# Changing a nanobody's interface with ThiS, step by step

The target is the sulfur carrier protein ThiS: MRLMVNGEEKTLQDVRTVADLLAQFDLPPQRVAVELNQNLVRRANFEQQALSEGDQLEIVTFVGGG

The starting binder is a 124-residue nanobody: QVQLQESGGGLVQAGGSLRLSCTTSGFTSSLKEMSWFRQAPGEEREFVGAIITMVDYTDYADSVKGRFTISRDNAKNTFYLQMNSLKTEDTAVYYCAKLKFGVTNPNDPSNYYWGQGTQVTVSS

Folding the sequences together gives this model.
Amino acid sequence: MRLMVNGEEKTLQDVRTVADLLAQFDLPPQRVAVELNQNLVRRANFEQQALSEGDQLEIVTFVGGG
Amino acid sequence: QVQLQESGGGLVQAGGSLRLSCTTSGFTSSLKEMSWFRQAPGEEREFVGAIITMVDYTDYADSVKGRFTISRDNAKNTFYLQMNSLKTEDTAVYYCAKLKFGVTNPNDPSNYYWGQGTQVTVSS
Repeated sequence: MRLMVNGEEKTLQDVRTVADLLAQFDLPPQRVAVELNQNLVRRANFEQQALSEGDQLEIVTFVGGG
Repeated sequence: QVQLQESGGGLVQAGGSLRLSCTTSGFTSSLKEMSWFRQAPGEEREFVGAIITMVDYTDYADSVKGRFTISRDNAKNTFYLQMNSLKTEDTAVYYCAKLKFGVTNPNDPSNYYWGQGTQVTVSS
């Protein structure tokens, strides 16, 4: 499956959901915010939100002071 | 090529204000987050604050809370650091920084794209 992730094309195997994508990058769901095709995906929906060929994702890691 | 450029630094009296700008270029999409750091002479870089615009999130170091505010210009790929009630201990080189995708340790400086920095000097 080919996805655009933060403006870069990624070719990924065995990715069906947002949760699958995050797991492949070792990104803890509680530390990220995700937009799929310019729509925010709530963390509660990461496991159910399906991905399709050519989907655009913006994934941002929270950064804190401490 | 990814570039971050800070501007707006200078000399200011204690109690004064400055606004720093961080202009971004070379990214394939509009940035949805930015962090600010500072480094005083002889010290390590310290976190100042961060913004994530997609979820209305800001966070600030305790030393600057209530005095500094981070924002973004929606029409331009520019982030701002508004600094009010400046103190001499705020004297530092200020950097904007973008965390690289796929990293898990935000405390490692090698995990960021960095600007070249802008000097802020607060005189008494």

The site on ThiS centers on strand residues, including Ala33 to Glu35 and Glu58 to Thr61, and runs into the tail from Phe62 to Gly65. Target Val5, Phe25, Leu27 and Ile59 form a hydrophobic patch, near the loop at Asn6 and Gly7.

At the start, the binder's CDR1 pairs Lys32 with target Glu35, CDR2 covers target Val60 and Phe62, and CDR3 sets Phe101 on the hydrophobic patch. Numbering is sequential along each chain, rather than by an antibody scheme.

All structures and outcomes here come from computation, not measurement. Each step changes the binder and is compared with the current lead, the best design so far.

## Step 1: Leu99Gln

Leu99Gln, in CDR3, is predicted to strengthen binding. Leucine lies against target Thr61 and Val63. Glutamine gives up Val63 but stays on Thr61 and hydrogen-bonds to its backbone. Binder Val103 also gains packing and a backbone hydrogen bond with that threonine, and Phe101 reaches target Lys10.

The amide probably helps by satisfying a backbone group that leucine cannot. Gln99 is carried forward.

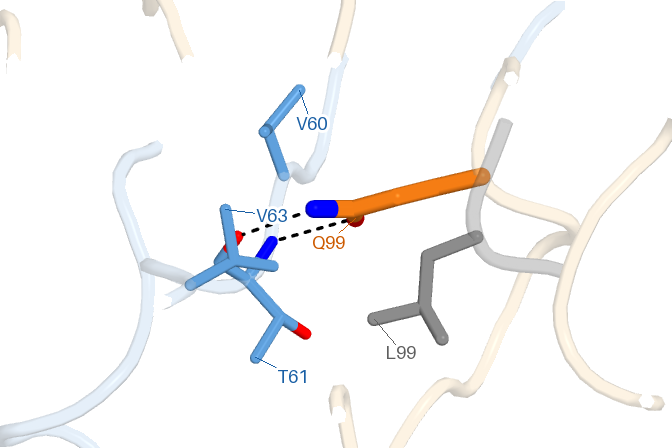
Leu99Gln beside target Val60, Thr61 and Val63, with the old side chain gray, the new one orange and target residues blue. In every panel, a dashed line is a polar contact in that particular model; some don't hold up in repeat predictions, and the text doesn't count them.

## Step 2: Met54Lys

With Met54Lys in CDR2, computed binding goes down. Methionine touches target Ala33, Glu35 and Val60. Lysine forms a salt bridge with target Glu35 and a hydrogen bond to the backbone of target Gln38, but leaves both nonpolar residues.

Binder Lys32 meanwhile loses its own bridge to Glu35, so one ion pair merely replaces another. New hydrogen bonds from binder Ser30 apparently fail to repay the lost packing. Met54 stays.

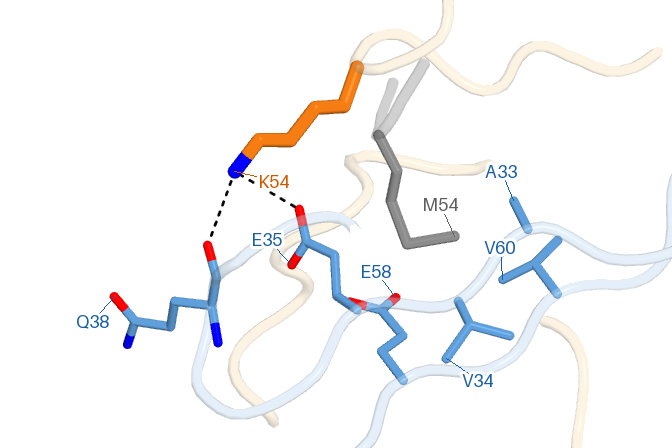
Met54Lys with target Ala33, Glu35, Gln38, Glu58 and Val60.

## Step 3: Met54Ile

Met54Ile leaves computed binding about the same. Isoleucine keeps the contacts with target Ala33, Glu35 and Val60 and adds Glu58. Either hydrophobic side chain seems to cover this surface adequately, and the current lead stands.

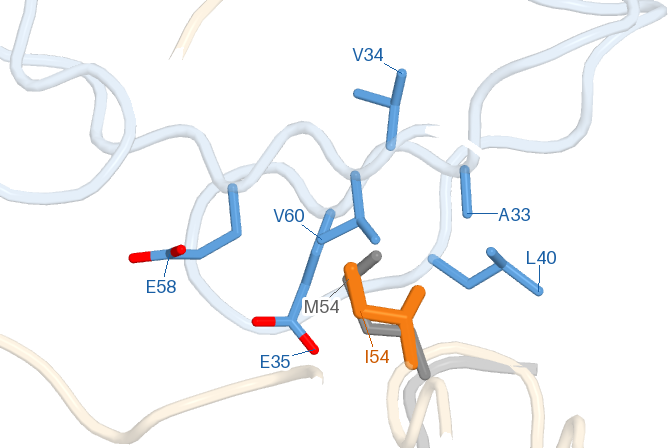
Met54Ile among target Ala33, Glu35, Glu58 and Val60.

## Step 4: Met54Ile and Asp59Ser

Pairing Met54Ile with Asp59Ser is computed to be roughly neutral. Isoleucine sits as before. In CDR2, Asp59 hydrogen-bonds to the backbone of target Gly65, whereas the shorter serine only grazes the tail. A bond to a potentially flexible chain end may be worth little. Neither change is kept.

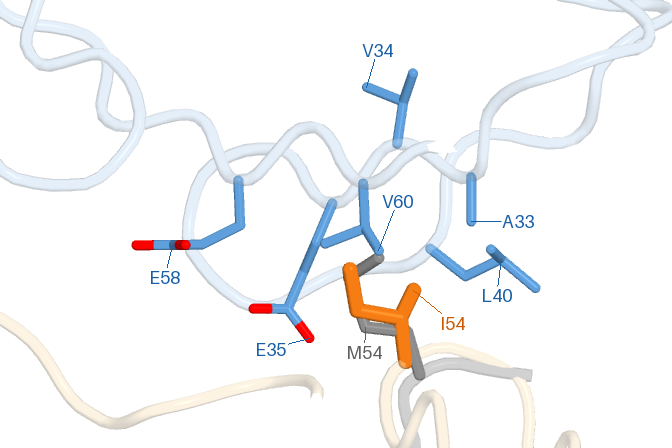
The Met54Ile change of this pair, near target Ala33, Glu35, Glu58 and Val60.

## Step 5: Pro106Ala

Pro106Ala, in CDR3, comes out level in the prediction. Both residues rest on target Val63, suggesting that this contact does not need the proline ring. The current lead retains Pro106.

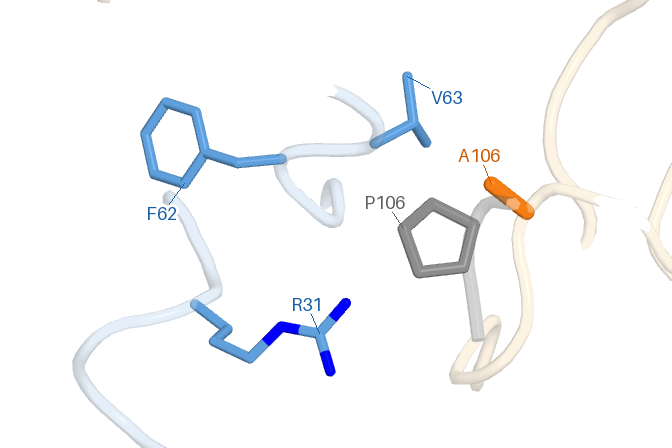
Pro106Ala with target Arg31, Phe62 and Val63.

## Step 6: Thr28Ala and Ser30Ala

Together, Thr28Ala and Ser30Ala in CDR1 have little predicted effect. Thr28 hydrogen-bonds to the backbone of target Gly7, and Ser30 brushes target Glu58. Neither alanine makes a lasting contact, so the two hydroxyls appear dispensable in this design. The pair is not adopted.

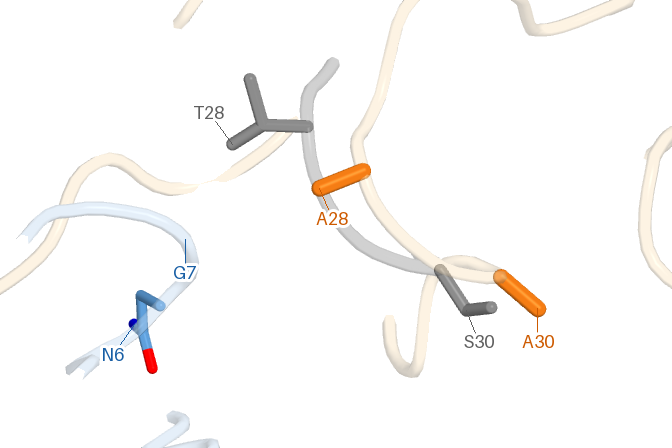
Thr28Ala and Ser30Ala near target Asn6 and Gly7.

## Step 7: Lys32His, Ile52Met and Gln99Met

The combination of Lys32His, Ile52Met and Gln99Met is computed to be strongly unfavorable. In the current lead, Lys32 bridges to target Glu35, Ile52 lies on target Val60 and Phe62, and Gln99 bonds to the backbone of target Thr61.

The variant cannot be placed reliably, so its contacts are unknown. Mostly uncharged histidine could lose the salt bridge, and methionine lacks glutamine's amide, but no single change can be blamed. All are dropped.

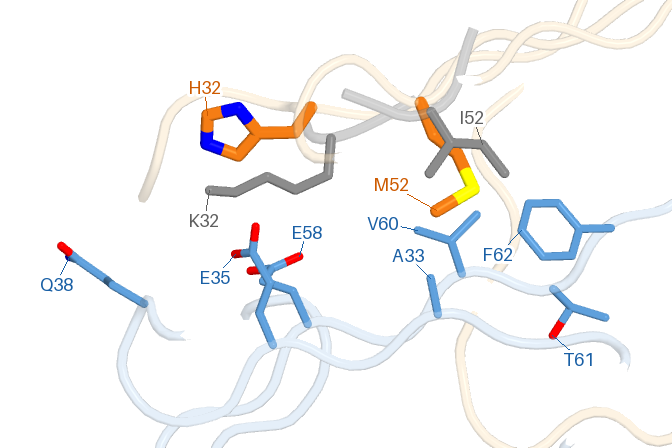
Ile52Met and Lys32His with target Glu35, Glu58, Val60 and Phe62.

## Step 8: Glu33Phe and Pro106Met

For Glu33Phe in CDR1 with Pro106Met, the predicted effect is negative. The larger side chains find only the same partners, target Val60 and Val63 respectively. Binder Tyr113 gains a hydrogen bond to target Glu8, but Thr28 loses its bond to target Gly7, and Ser29 and Lys32 lose contact with target Glu58.

Added bulk may displace CDR1, though either change could be responsible. The current lead is unchanged.

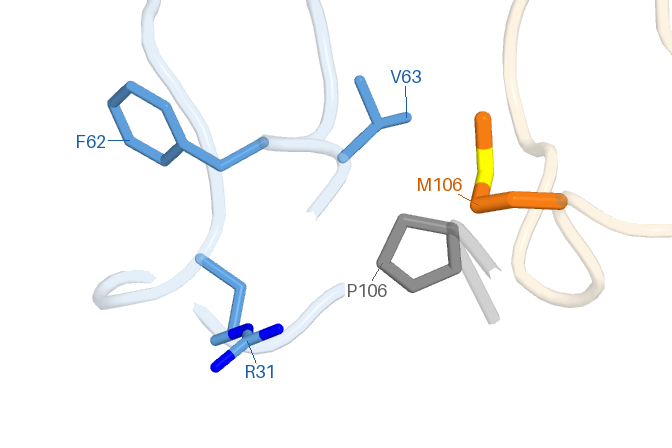
Pro106Met beside target Arg31, Phe62 and Val63.

## Step 9: Leu31Lys, Met54Ile and Pro106Tyr

With Leu31Lys, Met54Ile and Pro106Tyr, computed binding goes up. In CDR1, Leu31 has no stable partner, while Lys31 bonds through its backbone to target Glu58. Ile54 adds target Val34 and Glu58 to methionine's contacts, and Tyr106 spans target Thr61 as well as Val63.

Binder Ser30 now touches target Asn6 and hydrogen-bonds to target Glu58, while hydrogen bonds from binder Thr28, Ser29 and Val103 disappear. Broader packing and a resettled CDR1 may explain the gain, but the credit cannot be divided, and Met54Ile alone is neutral in the prediction. All three changes are carried forward.

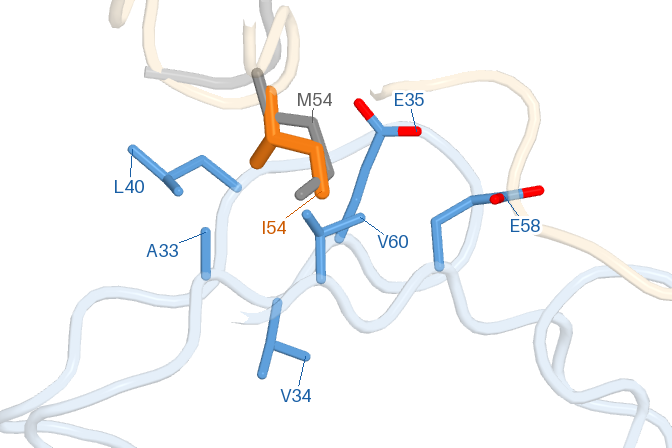
Met54Ile with target Ala33, Val34, Glu35, Glu58 and Val60.

## Step 10: Lys31Pro and Tyr106Pro

The design with Lys31Pro and Tyr106Pro comes out behind in the prediction. Position 31 loses its backbone bond to target Glu58, and position 106 keeps only target Val63. Binder Ser30 lets go of target Asn6 and Glu58, and Ile54 of target Val34, although Ser29 and Val103 regain their hydrogen bonds.

Proline has no backbone NH and restricts loop shape, which could disturb CDR1, but this pair does not isolate that effect. Neither change is retained.

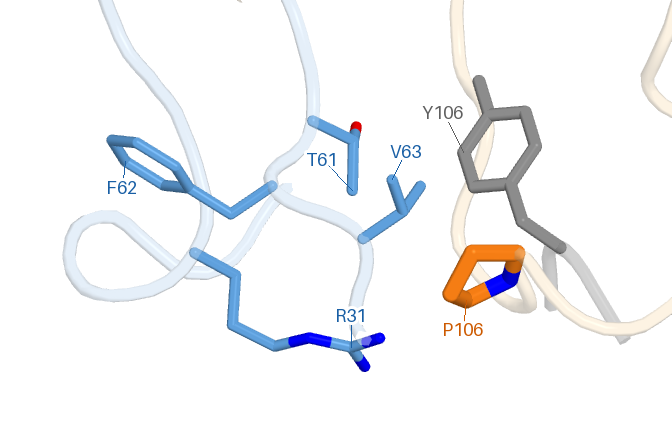
Tyr106Pro near target Arg31, Thr61, Phe62 and Val63.

## Step 11: Ser30Thr

Ser30Thr is predicted to weaken binding. Serine touches target Asn6 and bonds to target Glu58, and threonine holds neither. The backbone bond from binder Lys31 and the contact of Ile54 with target Val34 also go.

Since the hydroxyl is preserved, the extra methyl group probably does not suit this loop arrangement. Alanine's tolerance in step 6 fits that reading, as it is small and replaces a serine that is hardly engaged. Ser30 stays.

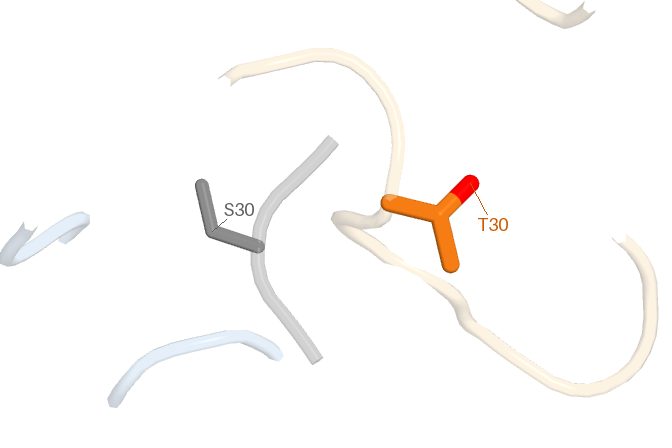
Ser30Thr, with the old binder laid onto the new pose and no target residue close enough to draw.

## Step 12: Tyr57Thr and Phe101Asn

With Tyr57Thr and Phe101Asn, computed binding goes down sharply. Tyr57 in CDR2 lies against target Phe62, and Phe101 contacts target Val5, Lys10, Phe25, Leu27 and Ile59.

No dependable structure emerges for the variant. Small polar side chains probably cannot replace the nonpolar surface these rings supply, though each ring's share is unknown. The current lead keeps both.

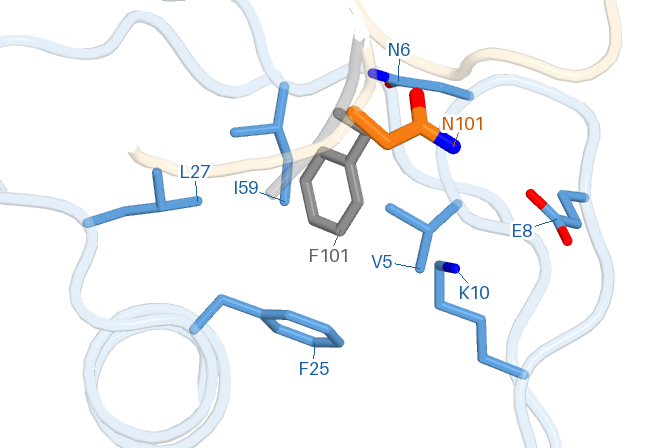
Phe101Asn, with the variant laid onto the earlier design's pose, among target Val5, Lys10, Phe25, Leu27 and Ile59.

## Step 13: Thr28Gly and Ser29Tyr

For Thr28Gly with Ser29Tyr, the predicted effect is positive. Thr28 by now only skims target Asn6, whereas Gly28 forms a backbone-to-backbone hydrogen bond with target Gly7. Tyr29 keeps serine's backbone pairing with target Asn6, and Lys31 loses its bond to target Glu58.

Glycine's flexibility may let the two main chains align. The contacts show no clear role for the tyrosine ring, and neither change is tested alone. Both enter the current lead.

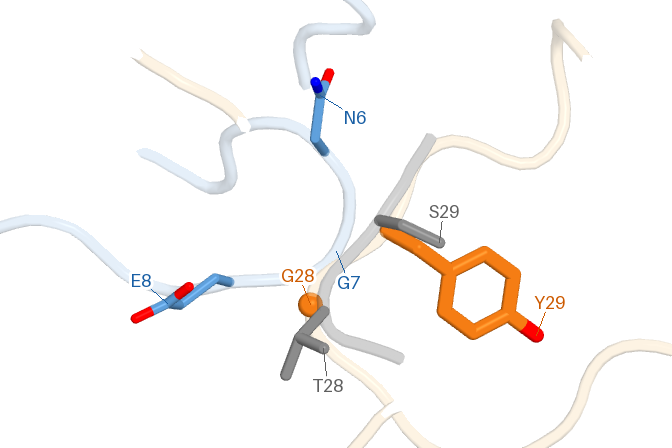
Thr28Gly and Ser29Tyr beside target Asn6, Gly7 and Glu8.

## Step 14: Ile54Gln, Val55Ala and Gln99Phe

Combining Ile54Gln, Val55Ala and Gln99Phe is predicted to weaken binding greatly. Ile54 covers the strand surface around target Val34 and Val60, Val55 touches target Ala33, Leu40 and Phe62, and Gln99 bonds to target Thr61.

The variant's placement is too uncertain to give new contacts. Plausibly, CDR2 loses hydrophobic coverage while phenylalanine removes a hydrogen bond from CDR3. The set is discarded.

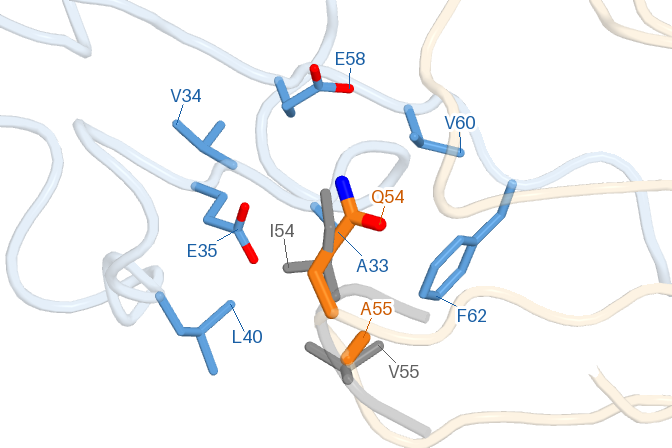
Ile54Gln and Val55Ala with target Ala33, Val34, Leu40, Val60 and Phe62.

## Step 15: Lys32Tyr, Glu33Leu and Gln99Ser

The variant carrying Lys32Tyr, Glu33Leu and Gln99Ser comes out far behind in the prediction. The existing residues engage target Glu35 and Glu58, Val60, and Thr61 respectively, and their replacements yield no trustworthy model.

Tyrosine cannot form lysine's salt bridge, and serine may be too short to reach the target backbone. These remain inferences about a joint result, and none of the changes is kept.

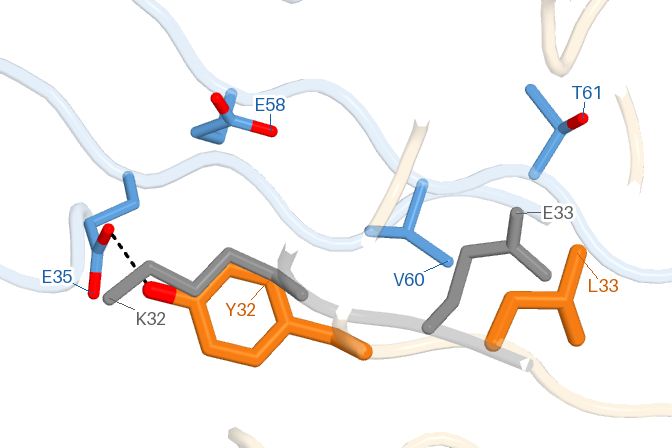
Lys32Tyr and Glu33Leu near target Glu35, Glu58, Val60 and Thr61.

## Step 16: Tyr106Pro

Tyr106Pro alone leaves computed binding essentially unchanged. Proline here touches both target Thr61 and Val63, as tyrosine does, and binder Val103 regains its backbone bond to Thr61. This points toward Lys31Pro as the likelier problem in step 10, although CDR1 has changed since. Tyr106 remains.

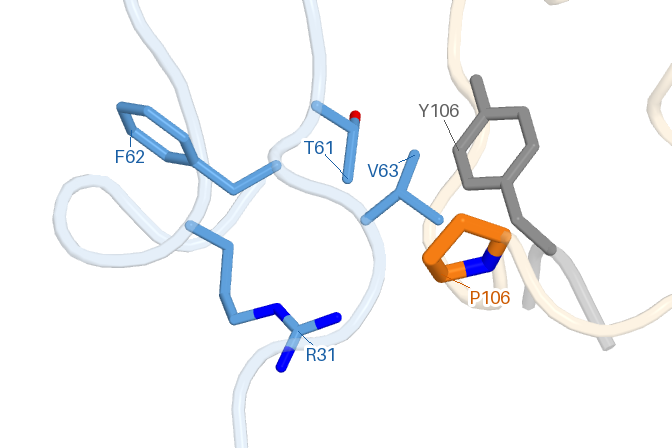
Tyr106Pro with target Arg31, Thr61, Phe62 and Val63.

## The resulting design

The best design overall comes from step 13 and carries Thr28Gly, Ser29Tyr, Leu31Lys, Met54Ile, Leu99Gln and Pro106Tyr. It comes out far ahead of the start in the prediction, with a confidently modelled interface.

Its sequence is: QVQLQESGGGLVQAGGSLRLSCTTSGFGYSKKEMSWFRQAPGEEREFVGAIITIVDYTDYADSVKGRFTISRDNAKNTFYLQMNSLKTEDTAVYYCAKQKFGVTNYNDPSNYYWGQGTQVTVSS

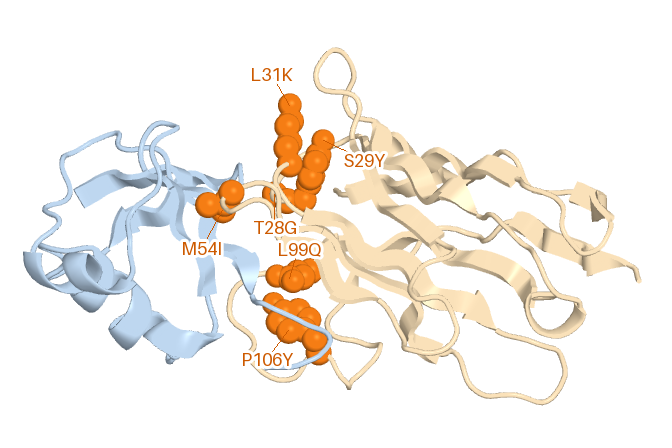
The whole final complex, with the target pale blue, the binder pale orange and side chains that differ from the start as orange spheres.

## What ThiS wants from a binder

The predictions favor hydrogen bonds to the target's backbone alongside hydrophobic packing. The clearest case is binder Gln99 at target Thr61, the only gain traced to a single change. In CDR1, they favor Gly28 and Tyr29 together along target Gly7 and Asn6, with a small serine at position 30 facing target Glu58.

At binder position 54, they favor a hydrophobic residue, either methionine or isoleucine. The leading designs also keep aliphatic Ile52 and Val55, aromatic Tyr57 on target Phe62, Phe101 on the hydrophobic patch, and positively charged Lys32 opposite target Glu35. Support for these comes only from contacts and combined changes. Binder position 106 is more permissive, accepting proline, alanine or tyrosine.

The predictions argue against lysine at 54, threonine at 30 and probably proline at 31. They also disfavor Glu33Phe paired with Pro106Met and, most strongly, combinations that replace several of the well-engaged side chains at once.